User: The target is the ribosomal silencing factor RsfS from Calditerrivibrio nitroreducens: MIEEVLRKIKEKLLEKMAENVVIYKIKEVSSIADYLIICTGNSDTHIKSLADYAEEVCKEQNLTKLKDEGYGISRWVCIDFGSILIHIMGKQEREYYKLESIWGACDKVEV

The starting design is a 75-residue minibinder: GKKLSKFEVTKLMPYLVEKIKSGEIELEAKGKMIIETEDGEEIEVEVEIKRDKDDGKYYLYIEDEAGEIYKLLVQ

Here is the predicted structure of the unmutated complex.
């Protein structure tokens, strides 16, 4: 059930040309979410568009958005759907903030 | 101190974990820390690192602006 939701989000992001879409299962190491989706967009406009599409898919899957940040003209958009936390980042920002330095040892979800 | 959003907590976690692993922050610590952001701002955050008695592992605890406490395995 959750894997189908994750798959639909990943497929939409890839369809819209997101780069390096990775899903981590973080439930066992953090209480912040069960799953973390990280992907890369190539411009501020692309990043915002990817966020819009991810939100659309999540709404279709009956997930409630709890909060978002960076939806303006930003190089990093974060969307909180409770059990799923989605980060859409520029390449430089993804490397600078090093989120994957913590999460990279977690199981990747292959969907 | 400034209270943090969930996204700000997420941004700070890698930084704090690296400080713990390097020994700059002691295990079983509690208190306020001053963190320098990428923009050069200093943020005061309230953190606790303690050992869970049930599994013996060390966790970092951070409170967000809504009062929710997040934990992250550090050792």
């Amino acid at each position: 059930m959750i894997e189908e939701v994750l798959r639909k989000i990943k497929e939409k992001l890839l369809e819209k040309m997101a780069e390096n879409v990775v899903i981590y299962k973080i439930k066992e190491v953090s209480s912040i979410a069960d799953y973390l989706i990280i992907c890369t967009g190539n411009s501020d406009t692309h990043i915002k568009s990817l966020a819009d599409y991810a939100e659309e898919v999540c709404k279709e899957q009956n997930l409630t958005k709890l909060k978002d940040e960076g939806y303006g003209i930003s190089r990093w958009v974060c969307i909180d759907f409770g059990s799923i936390l989605i980060h859409i980042m520029g390449k430089q920002e993804r490397e600078y903030y090093k989120l994957e330095s913590i999460w990279g040892a977690c199981d990747k979800v292959e969907v | 101190g400034k209270k943090l959003s969930k996204f700000e907590v997420t941004k700070l976690m890698p930084y704090l974990v690296e400080k713990i692993k390097s020994g700059e922050i002691e295990l079983e610590a509690k208190g306020k820390m001053i963190i320098e952001t990428e923009d050069g701002e200093e943020i005061e955050v309230e953190v606790e690192i303690k050992r869970d008695k049930d599994d013996g592992k060390y966790y970092l605890y951070i409170e967000d602006e809504a009062g929710e406490i997040y934990k992250l395995l550090v050792q």

What is the site like?

Expert: It spans target strands carrying E69, W76, C78, D80 and L85, helical residues including Y97, L99, I102 and W103, and a loop from K27 to I32. All structures and binding outcomes here are computed, not measured. The starting design has no reliable placement on the target.

User: What does E8->D do in the binder's first helix?

Expert: Predicted affinity rises sharply, and this becomes the parent, the design that subsequent mutations build on. The binder now has a defined pose. The shorter D8 lies near the target's E69, also negatively charged, so that contact does not explain the gain.

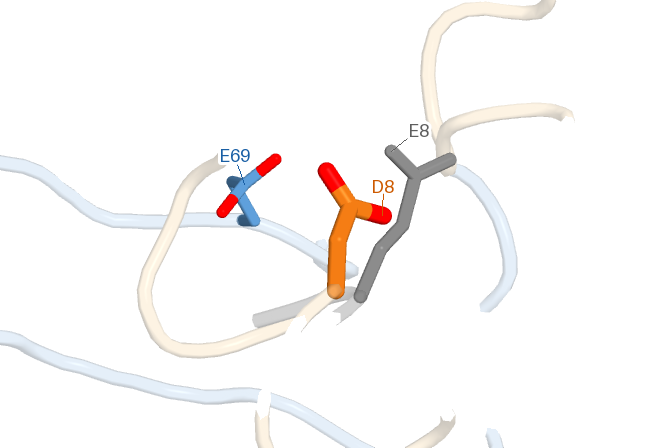
E8->D beside target E69, with the old side chain gray, the new one orange and target residues blue. Dashes in these pictures mark polar contacts in a single prediction; the text goes by what most predictions agree on, which may be fewer bonds.

User: And K6->Q + L72->I?

Expert: The predicted effect is strongly negative. In the parent, K6 on helix 1 forms a salt bridge with target D80 and hydrogen bonds to the backbone of I32 and G82, while L72 on strand 4 rests against target I102 and W103. With both mutated, no dependable pose remains, and either could be responsible.

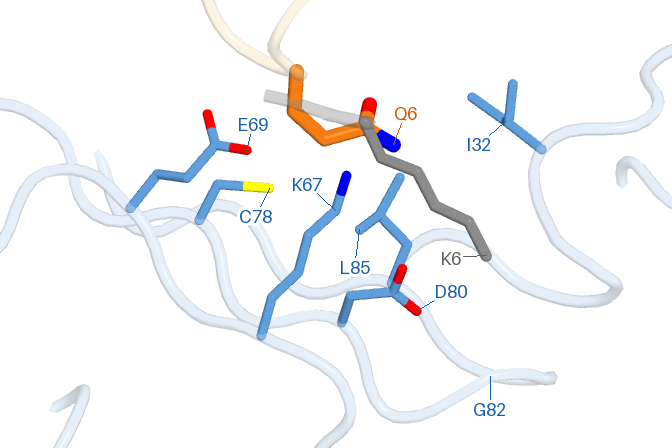
K6->Q with target I32, D80, G82 and L85.

User: What about P14->V + D54->E?

Expert: Computed binding goes up, and both are kept. In helix 1, V14 meets target L99 where proline met I102, and binder Y70 gains contact with target I32, though a few other contacts go. Loop position 54 makes no lasting contact either way. Valine may help by restoring the backbone NH that proline lacks, but the trial does not isolate it.

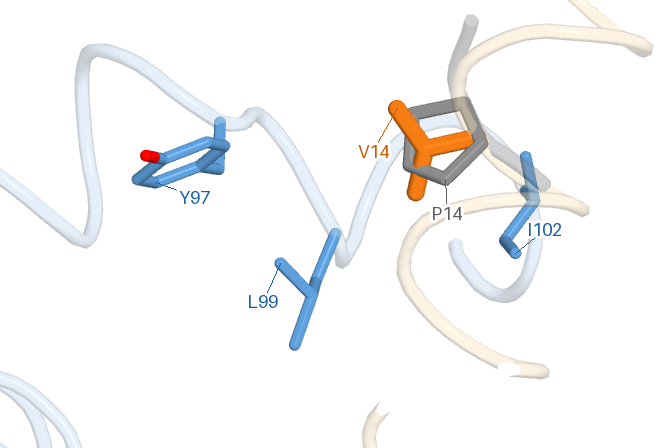
P14->V with target Y97, L99 and I102.

User: How does K6->F fare?

Expert: It is expected to reduce affinity. The ring lies against target E69, C78, D80 and L85, and binder residues 6 and 7 gain backbone hydrogen bonds to E69. However, lysine's salt bridge to D80 and its hydrogen bonds disappear. Covering a carboxylate without offering a polar partner may be the cost.

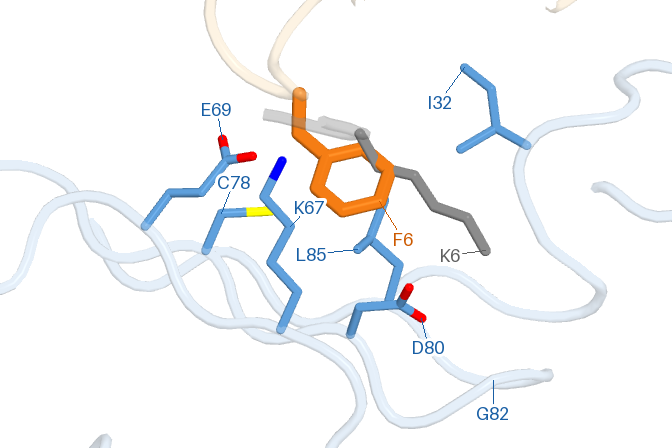
K6->F with target E69, C78, D80 and L85.

User: And K6->H + K71->W?

Expert: The pair is computed to be favorable and joins the parent. H6 gives up the salt bridge and sits where phenylalanine did, but also hydrogen bonds to target D80. On strand 4, W71 keeps lysine's backbone hydrogen bonds to target S30 and S31 and adds packing from E28 to S31. The credit cannot be divided.

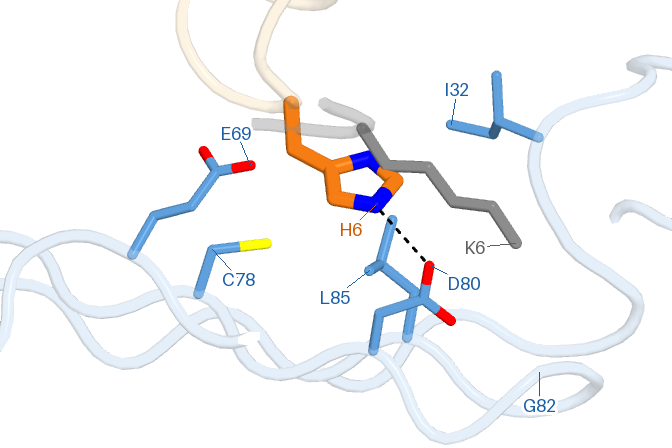
K6->H with target E69, C78, D80 and L85.

User: What happens with S5->R + K11->E?

Expert: Predicted affinity falls steeply. Binder K11 lies against target W76 and Y97, and loop residue S5 grazes target K67 and E69. Neither replacement holds a contact, and the pose shifts. Lysine's long, positive side chain may suit those aromatic rings better than glutamate does.

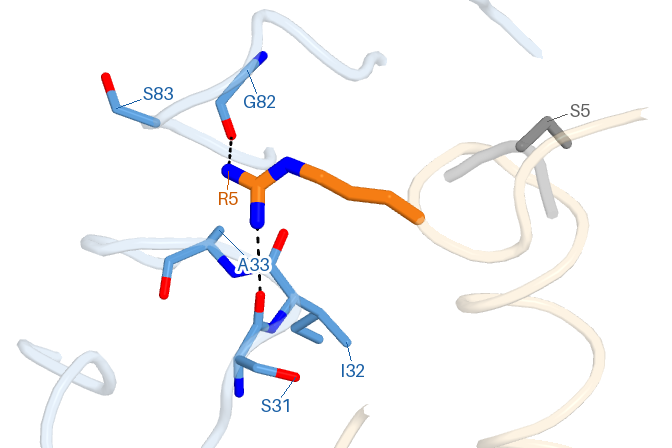
S5->R, with the old binder overlaid on the new pose, and target S31, I32 and G82.

User: What does L72->S do?

Expert: Computed binding goes down a long way. Serine hydrogen bonds to target W103 and the V29 backbone, but gives up leucine's packing against I102 and W103. The new polar bonds apparently cannot replace that hydrophobic cover.

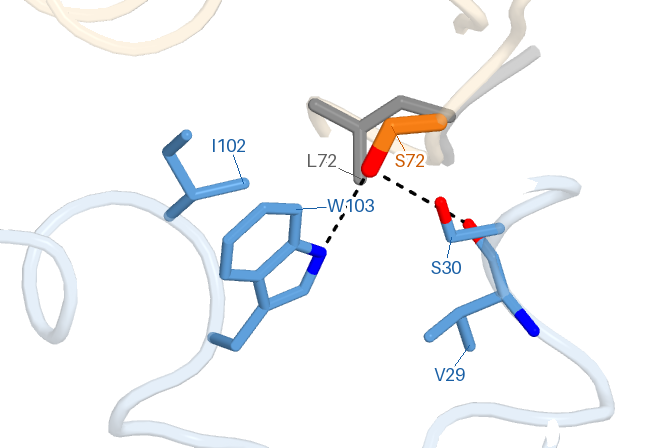
L72->S with target V29, S30, I102 and W103.

User: How about V17->L + W71->H?

Expert: This is computed to be highly unfavorable. L17 on helix 1 still touches target I102. H71 keeps the backbone bonds but leaves target E28 and V29. Binder M13 also loses target I102, and binder K21 its bond to S101. The larger leucine might displace the helix, though either mutation could be at fault.

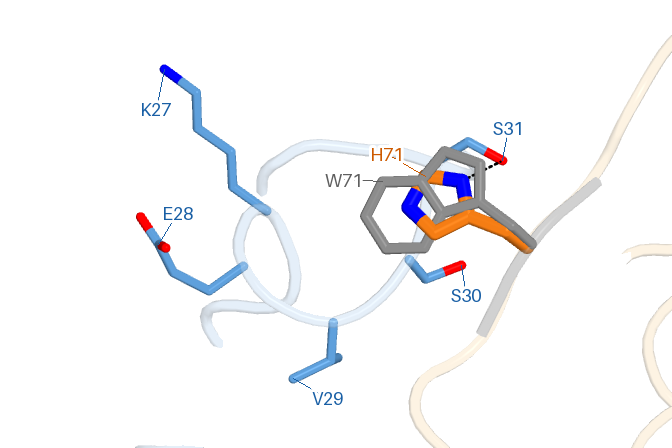
W71->H with target residues K27 to S31.

User: And F7->Y + L73->I?

Expert: The predicted effect is negative. Y7 gains a hydrogen bond to the target's W76 backbone, but loses phenylalanine's packing against E69, V77 and C78. Binder I73 holds target V29 just as leucine does, which suggests, without proving, that the added hydroxyl is the problem.

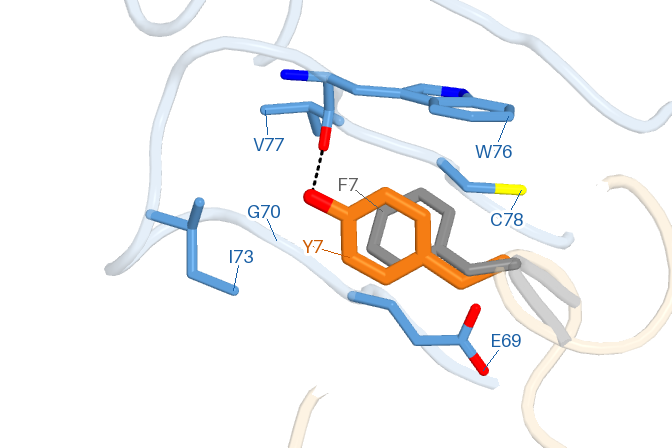
F7->Y with target E69, G70, W76, V77 and C78.

User: What comes of V9->A + W71->F?

Expert: It is expected to reduce affinity greatly. F71 sits against target I102 and W103 instead of the E28 to S31 loop, and the backbone bonds from binder positions 71 and 73 to that loop vanish. In helix 1, A9 loses only a faint contact with target I32. Losing the strand pairing is the likely cost, whichever mutation causes it.

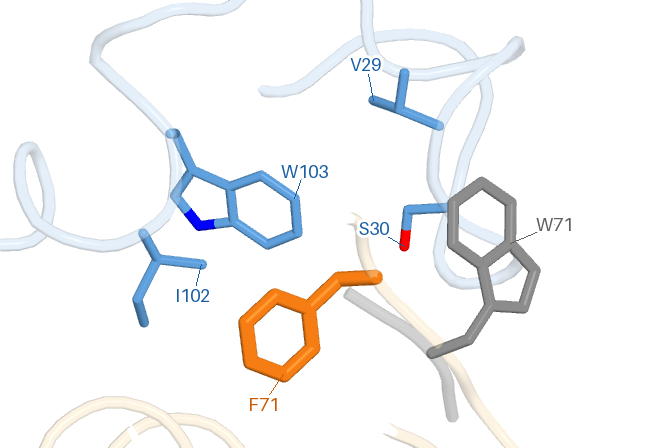
W71->F, with the old binder overlaid on the new pose, and target V29, S30, I102 and W103.

User: And W71->S alone?

Expert: Predicted affinity is essentially unchanged, so the parent stays. Serine drops tryptophan's packing, keeps the backbone bonds to target S30 and S31, and adds hydrogen bonds to S31. The large ring therefore seems dispensable, at least when polar contacts take its place.

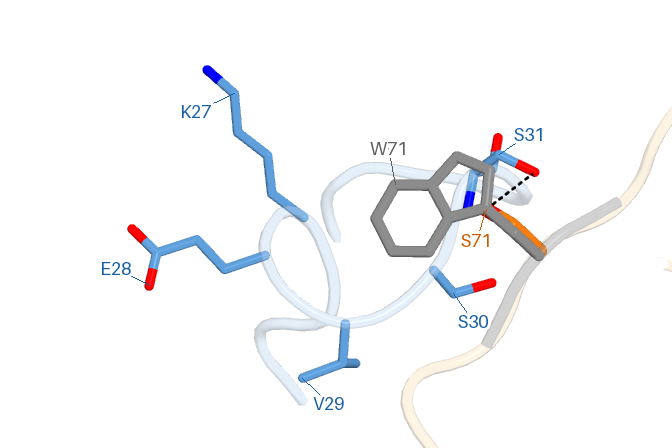
W71->S with target residues K27 to S31.

User: What about H6->Y + W71->Y?

Expert: Computed binding goes down sharply. Y6 retains histidine's contacts, including a hydrogen bond to target D80, and adds K67. Y71 loses only target E28. These modest differences do not account for so large a drop.

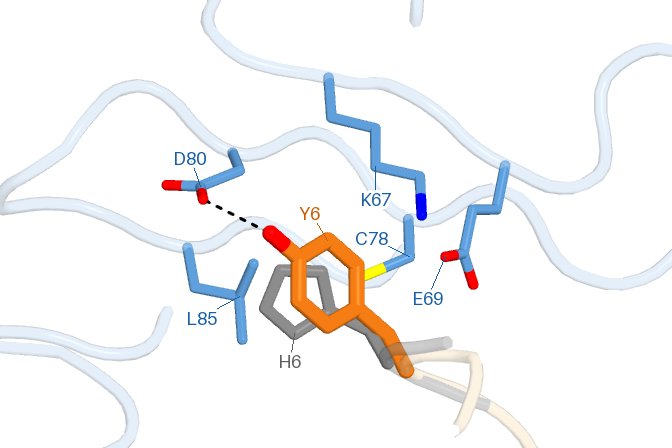
H6->Y with target K67, E69, C78, D80 and L85.

User: How does K11->M + I69->F do?

Expert: It is computed to be unfavorable. M11 still lies against target W76 and Y97, and position 69 on the binder's strand 4 only brushes target S31, before and after. The cost may be indirect, since binder T10 loses target W76 and binder K21 loses S101.

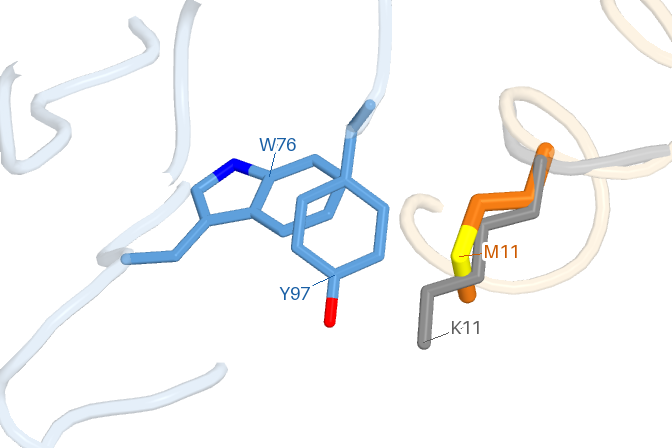
K11->M with target W76 and Y97.

User: And H6->N?

Expert: Predicted affinity falls. Asparagine still hydrogen bonds to target D80, but of histidine's packing partners only C78 remains. Binder F7 also loses its backbone bond to target E69. A polar partner for D80 thus seems insufficient without the surrounding fit.

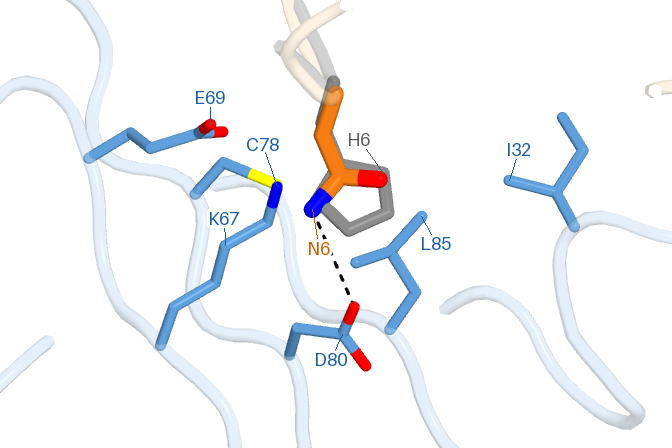
H6->N with target E69, C78, D80 and L85.

User: What does K21->N + I69->T do?

Expert: Computed binding stays about level, and the parent is retained. N21 on helix 1 lacks lysine's hydrogen bond to the target's S101 backbone, while T69 skims target S31 as isoleucine does. The S101 bond appears to matter little.

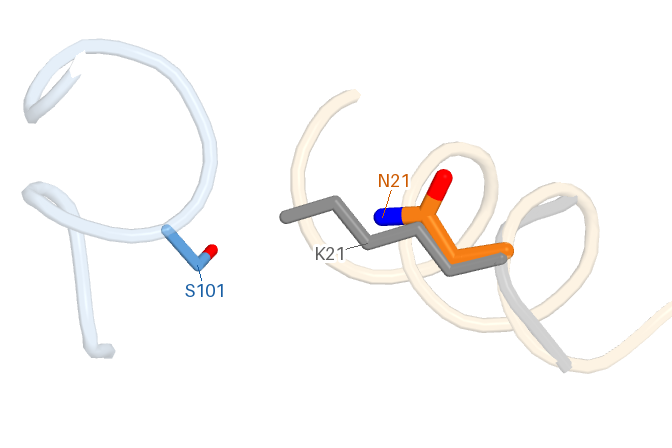
K21->N with target S101.

User: How about K11->Y + E18->R?

Expert: The predicted effect is negative, by a wide margin. Y11 keeps target Y97 but loses W76. Further along helix 1, R18 gives up a marginal contact with target S101, and K21 loses its bond there. Losing W76 may matter, but the charge reversal at 18 could contribute too.

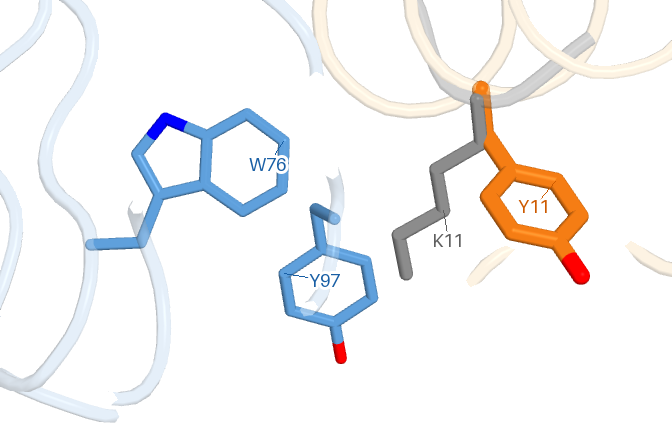
K11->Y with target W76 and Y97.

User: And F7->M + Y70->H?

Expert: The pair is computed to be roughly neutral and is not kept. Methionine, hydrophobic and flexible, covers target E69, W76, V77 and C78 as phenylalanine does, missing only G70. Binder position 70 on strand 4 hardly reaches the target either way.

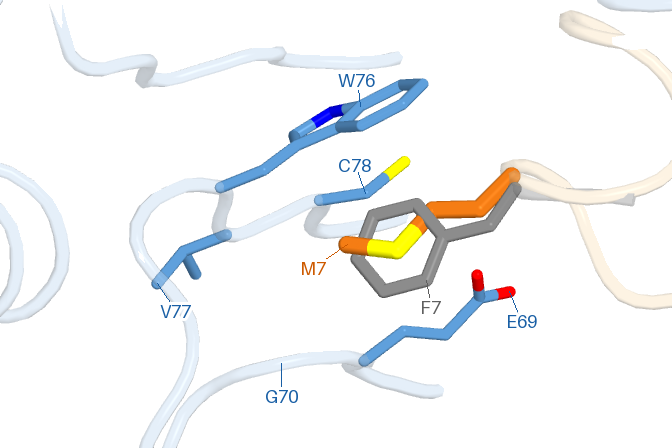
F7->M with target E69, G70, W76, V77 and C78.

User: What about F7->L + K21->R?

Expert: Predicted affinity holds about steady, leaving the parent in place. L7 keeps target E69, W76 and C78 while losing G70 and V77, and R21 preserves the bond to target S101. Position 7 again seems to manage without an aromatic ring.

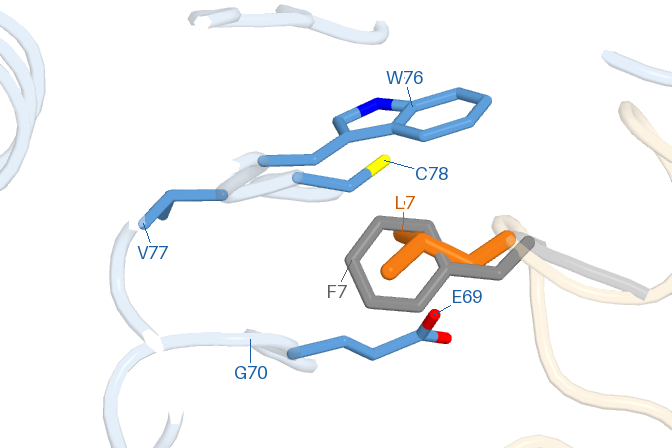
F7->L with target E69, G70, W76, V77 and C78.

User: Which design is best overall?

Expert: The one carrying K6->H + E8->D + P14->V + D54->E + K71->W. Its interface is confidently modelled and its predicted affinity is far above the start's. Its sequence is: GKKLSHFDVTKLMVYLVEKIKSGEIELEAKGKMIIETEDGEEIEVEVEIKRDKEDGKYYLYIEDEAGEIYWLLVQ

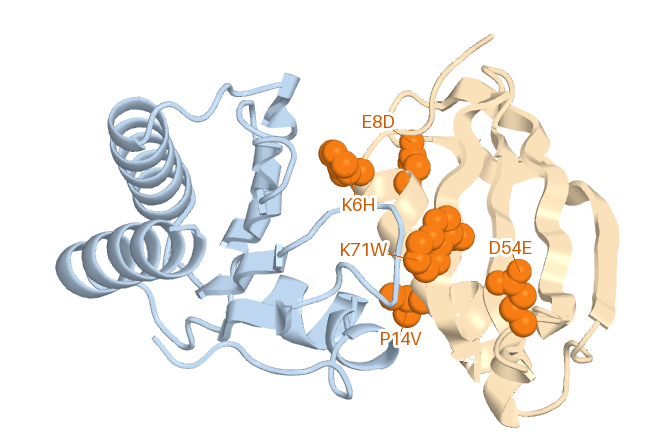
The whole final complex, with the target pale blue, the binder pale orange and side chains that differ from the start as orange spheres.

User: What does this target want from a binder?

Expert: The predictions favor a helix covering the target's hydrophobic surface and a strand pairing with its loop. On the helix, position 6 does best with histidine, which combines packing against target C78 and L85 with a hydrogen bond to D80. Position 7 takes a nonpolar side chain, whether phenylalanine, methionine or leucine. Binder T10 and K11 cover target W76, with K11 also reaching Y97, and binder M13, V14 and V17 gather around target I102. Aspartate is strongly preferred to glutamate at 8, for unclear reasons.

On the strand, the predictions favor leucine at 72 against target I102 and W103, flanked by backbone bonds from 71 and 73 to target S31 and V29. Tryptophan and serine both serve at 71.

They disfavor serine at 72 and phenylalanine or asparagine at 6. Less certainly, because these came in pairs, they also disfavor tyrosine at 6 or 7, other aromatic rings at 71, and replacing binder K11.